Designing a nanobody against a DUF2237 domain-containing protein

The surface this nanobody covers on its target, a DUF2237 domain-containing protein, spans several loops, a short strand and neighbouring helices, and mixes nonpolar, polar and charged side chains.

Target sequence: MSPKNVLGTELKSCSCSPMTGWYRDGSCRTDISDQGMHTVCAVITEQFLSYSKAQGNDLSTPQIGFPGLKKGDHWCLCAPRWKEAFEDGMAPLIDLEATDESTLKLIDMDVLKKFSHNR

Starting nanobody: QVQLVESGGGLVQAGGSLRLSCAASGSTISDYFPGWYRQAPGKQRELVAVIYFDDLTYYADSVEGRSTISSDNAKNTVYLQLSSLKPEDTAVYYCNAYDPNLEPNPALADYWGQGTQVTVSS

Backbone model:
């Protein structure tokens, strides 16, 4: 079965430049091994990067296996980290077609819709 | 960096209840996303429950409504309360801790206990 997005349709690719996803295949698909639920395809902003670093999750510094993110990058974010940002008023916009349906276990669709990025 | 030891498993009759405990040492469990997995003989390991930030919880469909994951940060311990147990719940239950601060390198984020056996008789 092909993975589905939060809209109930086929999960679209999030980004191959940078190459994102738990499996580094561009998709925010997940399975039981991805306990962090890297399922939210987010459109990265400078503000979110600064916020995330302050919360202990530095996404801006390159490391082995991780390119470092810049404004405008799309990235499969840890869903609990996106929710943390939402509660602090710092959440980035989301590509809903590229956001795995499992995100709905943690975040209500009404919330996700408000952060929809226009393709 | 975190060591996890499960306890509380055993033999229980169908319909019964059991509380599993996972004692953490070497690190503070509240810095992680703690969870419980289980594996029945010949089957793949499956997720049971996870705690995220601010006590946000996730439960597998197979145990929703019959399980409660919780933590006691003062005791550095995570619990799984199971109720209305069925023979299908028979498995080795593993405590797990995921480090959410390893986002750039998630392959290194998991720590596991040795497991505790739960057996549900009919």
């Amino acid at each position: 079965m092909s993975p589905k997005n939060v809209l109930g349709t086929e999960l679209k690719s999030c980004s191959c430049s940078p190459m994102t996803g738990w499996y580094r295949d561009g998709s925010c698909r997940t399975d039981i091994s991805d306990q962090g639920m890297h399922t939210v395809c987010a459109v990265i902003t400078e503000q979110f990067l600064s916020y995330s670093k302050a919360q202990g999750n530095d996404l801006s510094t390159p490391q082995i296996g991780f390119p470092g993110l810049k404004k405008g990058d799309h990235w499969c974010l840890c869903a609990p980290r996106w929710k943390e940002a939402f509660e602090d008023g710092m959440a980035p916009l989301i590509d809903l077609e590229a956001t795995d349906e499992s995100t709905l276990k943690l975040i209500d669709m009404d919330v996700l819709k408000k952060f929809s990025h226009n393709r | 960096q975190v060591q996890l030891v499960e306890s509380g498993g055993g033999l229980v009759q169908a319909g019964g209840s059991l509380r599993l405990s996972c004692a953490a040492s070497g690190s503070t469990i509240s810095d992680y996303f703690p969870g419980w997995y289980r594996q029945a003989p010949g089957k793949q390991r499956e997720l049971v429950a996870v705690i995220y930030f601010d006590d946000l919880t996730y439960y597998a469909d197979s145990v929703e409504g019959r399980s409660t994951i919780s933590s006691d940060n003062a005791k550095n311990t995570v619990y799984l309360q199971l109720s209305s147990l069925k023979p299908e719940d028979t498995a080795v239950y593993y405590c797990n801790a995921y480090d959410p601060n390893l986002e750039p390198n998630p392959a290194l984020a998991d720590y596991w206990g040795q497991g505790t056996q739960v057996t549900v008789s009919s």

All structures and binding effects here are computed, not measured. Residues are numbered sequentially along each chain, not by an antibody scheme. Every mutation is in the binder, and each variant is made from, and compared with, the best design so far.

Q: Is Leu56 to Phe predicted to be beneficial, detrimental or neutral?

A: Detrimental. In CDR2, Leu56 rests against the target's Lys83 and Leu106, whereas Phe keeps only Lys83. The rigid ring probably fits less well between these helical residues.

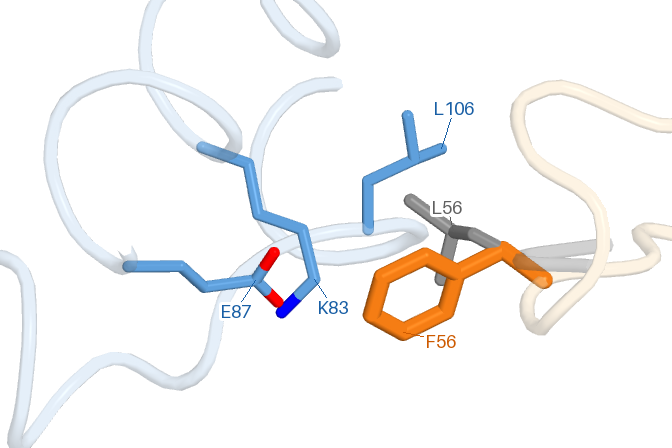
Leu56 to Phe, with the old side chain gray, the new one orange, and target Lys83, Glu87 and Leu106 blue. Only one of the repeated predictions is pictured each time, with dashes for its possible hydrogen bonds; only those that persist from model to model count as bonds in the text.

Q: Do Phe53 to Leu and Leu56 to Phe together improve predicted binding?

A: No, they make it far worse. Leu53 in CDR2 still meets target Pro80 and Glu84 but no longer Arg81, while Phe56 now keeps target Leu106 and loses Lys83. Hydrogen bonds to target Ile32 and Trp75 also disappear.

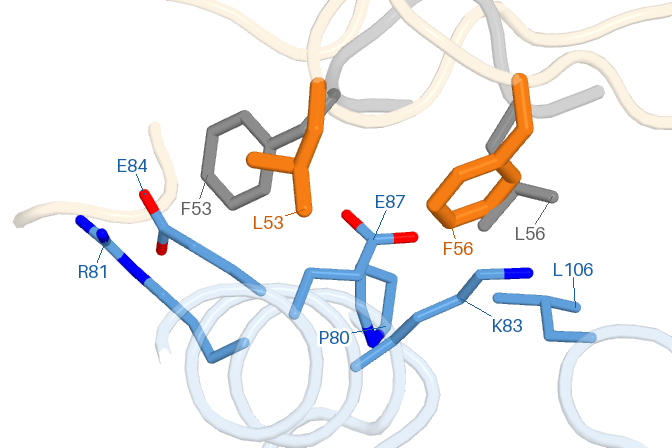
Phe53 to Leu and Leu56 to Phe, with target Pro80, Arg81, Lys83, Glu84 and Leu106.

Q: What is the predicted effect of Leu102 to Arg?

A: Positive. Leu102 in CDR3 has no lasting contact, and Arg only grazes target Trp22. Nearby, binder Asn101 gains a hydrogen bond to target Gly56, and binder Glu103 leaves target Leu59 for His38 and a salt bridge with Arg24. The benefit may come from resettling the loop. Arg102 is carried forward.

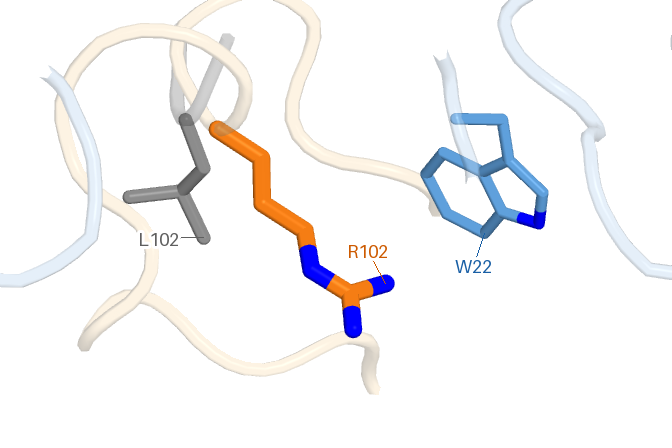
Leu102 to Arg, with target Trp22.

Q: Is Pro34 to Ser expected to harm binding?

A: Yes, it is likely harmful. Pro34 in CDR1 brushes target Gln35, while Ser has no steady partner. The hydrogen bond to target Ile32 and the salt bridge to target Arg24 are lost despite some new packing, so proline's rigidity may help position other residues.

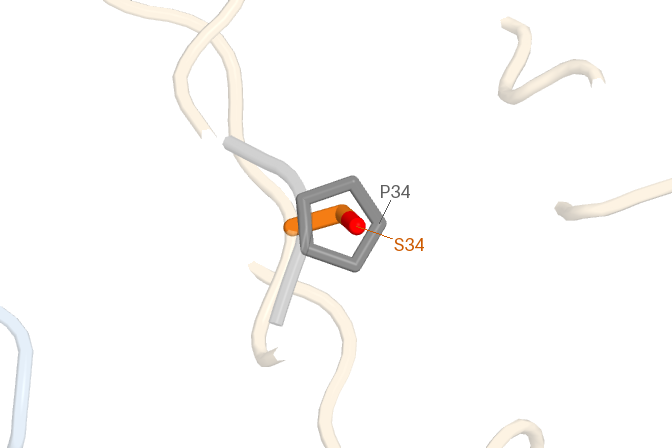
Pro34 to Ser, with no target residue close enough to draw.

Q: Following Asn101 to Arg, how does the binder compare with the best design so far?

A: It is predicted to bind comparably. Asn101 hydrogen-bonds to the target's Gly56 backbone and Arg81, whereas Arg merely skims these and Asn57. A new bond from the binder's Pro100 backbone to target Arg81 may compensate. Asn101 stays.

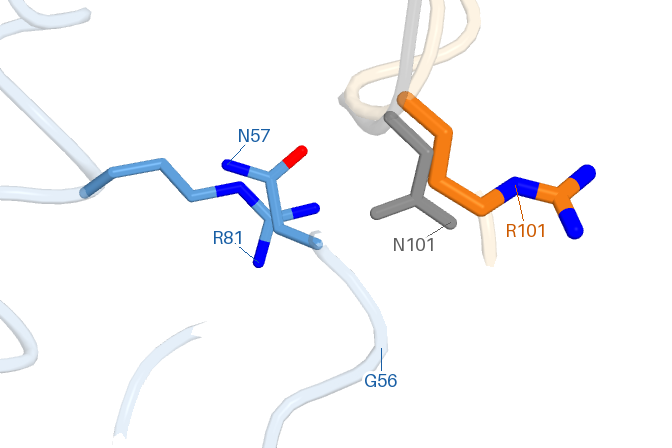
Asn101 to Arg, with target Gly56, Asn57 and Arg81.

Q: Which prediction fits Tyr52 to Ser: beneficial, detrimental or neutral?

A: Strongly detrimental. Tyr52 in CDR2 hydrogen-bonds to the target's Gln35 backbone and lies against its Met37, Pro80 and Leu106. The variant cannot be placed reliably, but Ser is presumably too short for either role.

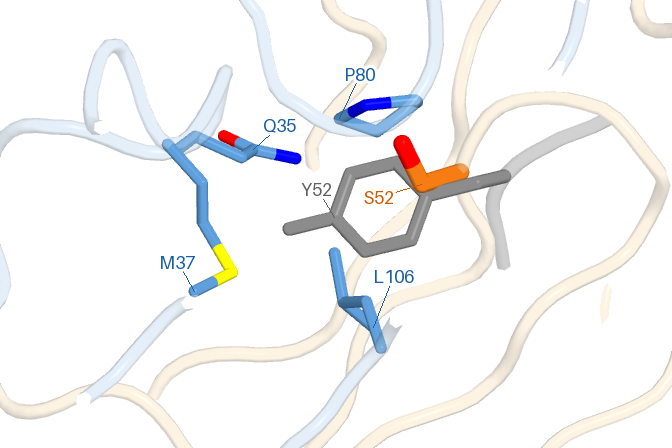
Tyr52 to Ser, laid onto the earlier design's pose, with target Gln35, Met37, Pro80 and Leu106.

Q: Does Tyr52 to Phe improve predicted binding?

A: No, it makes it worse. The ring keeps its nonpolar contacts but, lacking the hydroxyl, cannot bond to target Gln35. The salt bridge to target Arg24 also goes. The milder loss than with Ser suggests that ring and hydroxyl both contribute.

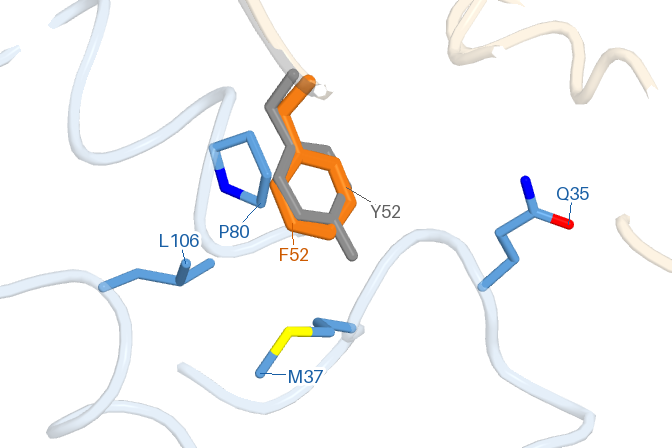
Tyr52 to Phe, with target Gln35, Met37, Pro80 and Leu106.

Q: What is the computed effect of Asn101 to Phe on binding?

A: Negative. Phe lies against target Gly56 and Asn57 but cannot make asparagine's hydrogen bonds, and binder Phe33 loses target Cys78. Unlike with Arg, no replacement bond appears, which may explain the difference.

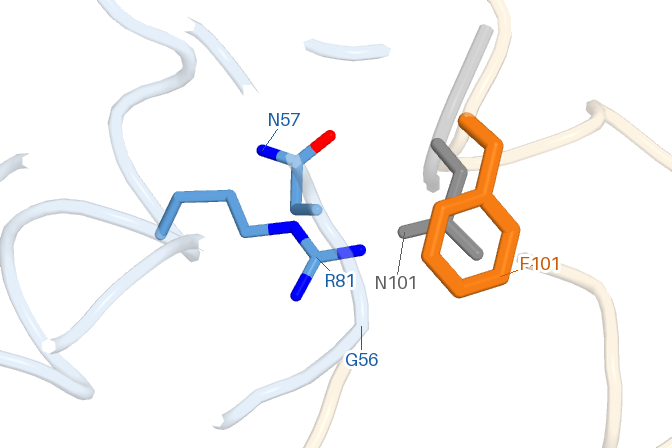
Asn101 to Phe, with target Gly56, Asn57 and Arg81.

Q: Is Tyr52 to Glu predicted to harm binding?

A: Yes, severely. No reliable pose emerges, so the new contacts are unknown. Glu removes the ring and would put a charge beside target Met37, Pro80 and Leu106, probably a poor match for that nonpolar patch.

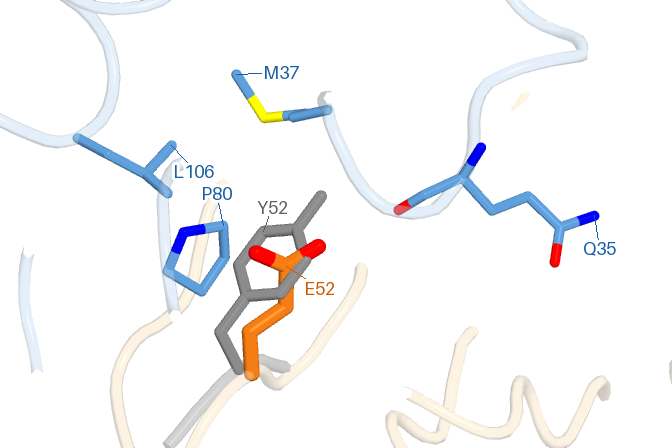
Tyr52 to Glu, with target Gln35, Met37, Pro80 and Leu106.

Q: After Asn96 to Asp, how does the variant compare with the best design so far?

A: It is predicted to bind worse. At this CDR3 position both side chains hydrogen-bond to target Gln35, so the contacts do not explain the drop. Shielding a charge from water is one possible cost.

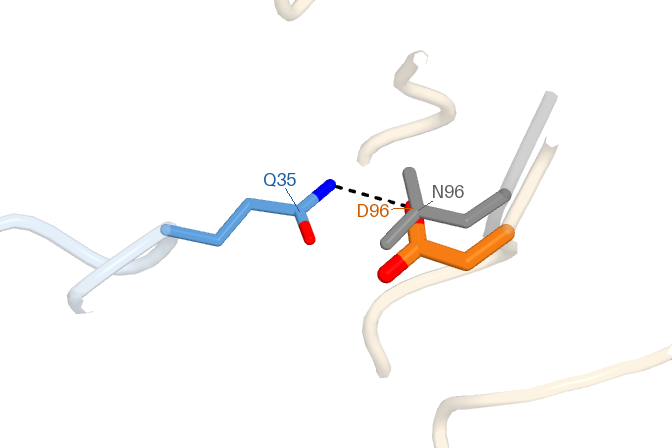
Asn96 to Asp, with target Gln35.

Q: Is Tyr98 to Val modelled as beneficial, detrimental or neutral?

A: Beneficial. Tyr98 in CDR3 touches target Gln35 and Gly36, and Val keeps only Gln35. However, binder Phe33 takes over Gly36, and the binder's framework residues Tyr37 and Leu47 settle against target Ile32. The smaller side chain may let the surfaces fit more closely. Val98 is carried forward.

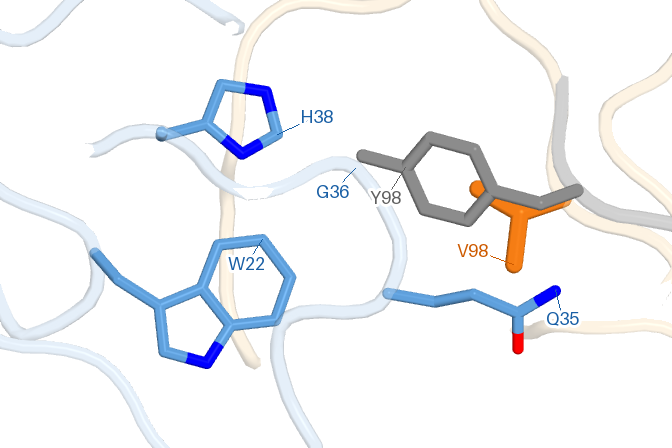
Tyr98 to Val, with target Trp22, Gln35, Gly36 and His38.

Q: Does Asn96 to Gln improve computed binding?

A: No, it makes it far worse. The hydrogen bond to target Gln35 survives, but binder Phe33 loses target Gly36, and binder Tyr37 loses its bond to the target's Ile32 backbone. The extra methylene may push this target loop away.

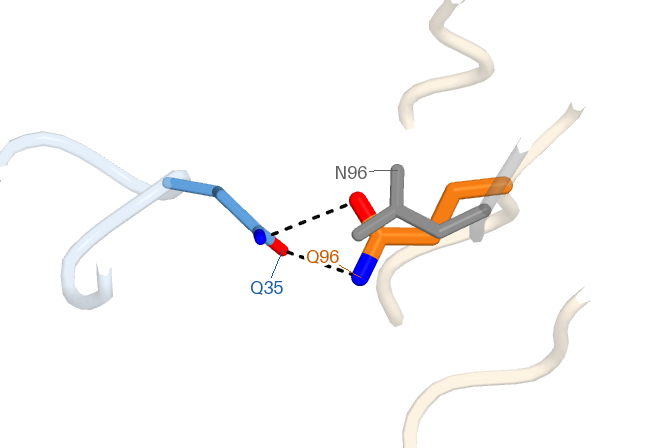
Asn96 to Gln, with target Gln35.

Q: What is the predicted effect of Phe53 to Thr?

A: Strongly negative. Phe53 spreads over target Pro80, Arg81 and Glu84, while Thr holds none of them, and binder Leu47 loses target Ile32. This helix seems to need a broad nonpolar partner.

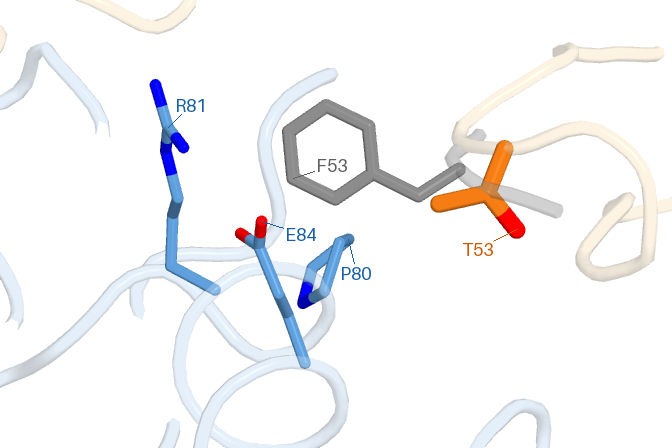
Phe53 to Thr, with target Pro80, Arg81 and Glu84.

Q: Is Leu56 to Glu expected to harm binding?

A: Yes, greatly. Glu keeps target Leu106 and forms a salt bridge with target Lys83. Meanwhile target Lys105 trades a salt bridge with binder Asp61 for a hydrogen bond with binder Tyr58, and some packing against target Ile32 is lost. Stripping water from the carboxylate may cost more than the new pairing repays.

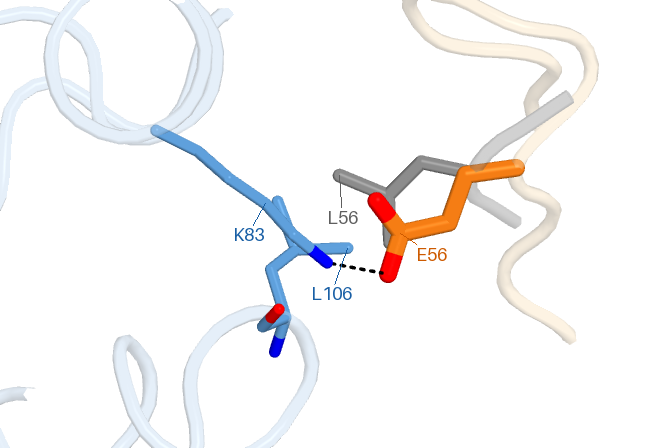
Leu56 to Glu, with target Lys83 and Leu106.

Q: Following Gly35 to Gln and Tyr58 to Arg, how does the binder compare with the best design so far?

A: It is predicted to bind far worse. Beforehand, binder Gly35 in CDR1 just reaches target Gln35, and Tyr58 in CDR2 leans on target Lys105. The variant has no dependable pose. Crowding at binder position 35 and repulsion between Arg58 and the lysine are both plausible, but neither is isolated.

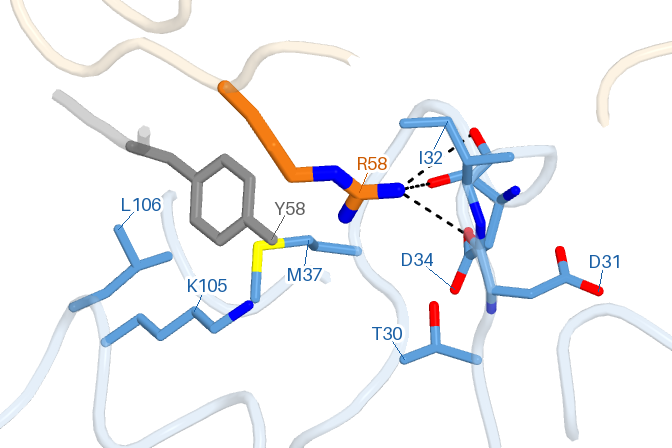
Tyr58 to Arg, with target residues including Asp34, Met37 and Lys105.

Q: Are Phe33 to Leu and Pro104 to Gln together predicted to be beneficial, detrimental or neutral?

A: Strongly detrimental. Phe33 in CDR1 covers target Gly36, Cys78 and Pro80, and its backbone bonds to target Gln35. Pro104 in CDR3 has no stable contact at this stage. Losing the ring may matter, but the new pose is uncertain and the mutations cannot be judged separately.

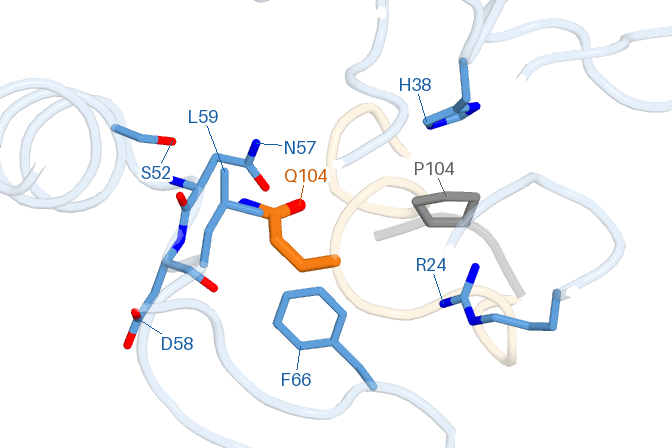
Pro104 to Gln, laid onto the earlier design's pose, with target residues including Asn57, Leu59 and Phe66.

Q: Do Tyr58 to His and Pro104 to Gly together improve predicted binding?

A: Yes. His58 keeps target Lys105 and adds Met37, while Gly104 lightly meets the target loop around Leu59 and Phe66. Binder Glu103 gains a hydrogen bond to target Asn57 and binder Pro106 reaches Phe66, though packing against target Gly36 and Trp75 is reduced. Glycine may let CDR3 follow the surface better, but neither mutation can be credited alone. Both are kept.

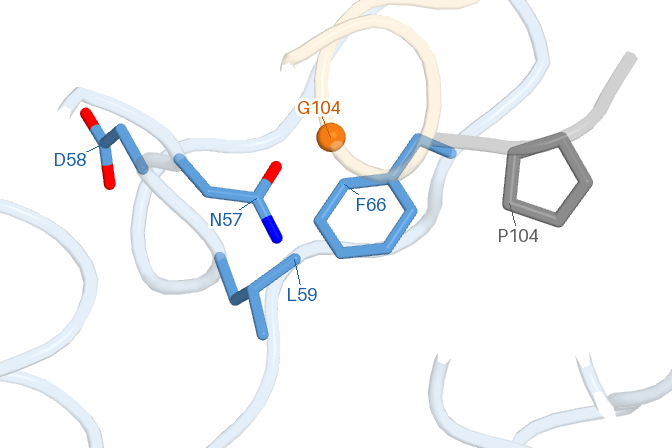
Pro104 to Gly, with the old binder laid onto the new pose beside target Asn57, Asp58, Leu59 and Phe66.

The best design overall combines Tyr58 to His, Tyr98 to Val, Leu102 to Arg and Pro104 to Gly. It is predicted to bind far better than the start, with a confidently modelled interface.

Final sequence: QVQLVESGGGLVQAGGSLRLSCAASGSTISDYFPGWYRQAPGKQRELVAVIYFDDLTHYADSVEGRSTISSDNAKNTVYLQLSSLKPEDTAVYYCNAVDPNREGNPALADYWGQGTQVTVSS

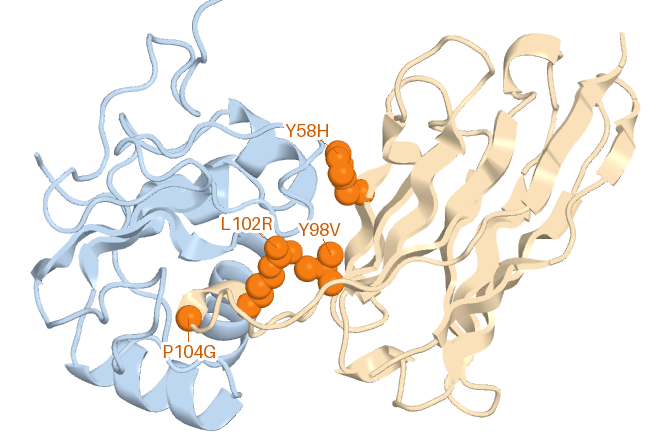
The final complex, with the target pale blue, the binder pale orange and side chains that differ from the start as orange spheres.

The predictions favor a binder that surrounds target Gln35 with hydrogen bonds, from Tyr37, Tyr52, the Phe33 backbone and a short, neutral Asn96. Around target Pro80 and Leu106, they favor nonpolar cover from aromatic rings at binder positions 33, 52 and 53 and leucine at 56. In CDR3 they favor compact Val98, a polar residue at 101, Arg102, and a loop that brings Glu103 to target Asn57 and Trp75. His58 and Gly104 are supported only as a pair.

They argue against removing the ring or hydroxyl of binder Tyr52, shrinking Phe53, lengthening Asn96, replacing Pro34 with Ser, or putting Phe at 56 or 101. They also disfavor acidic side chains at 52, 56 and 96, even where a salt bridge can form.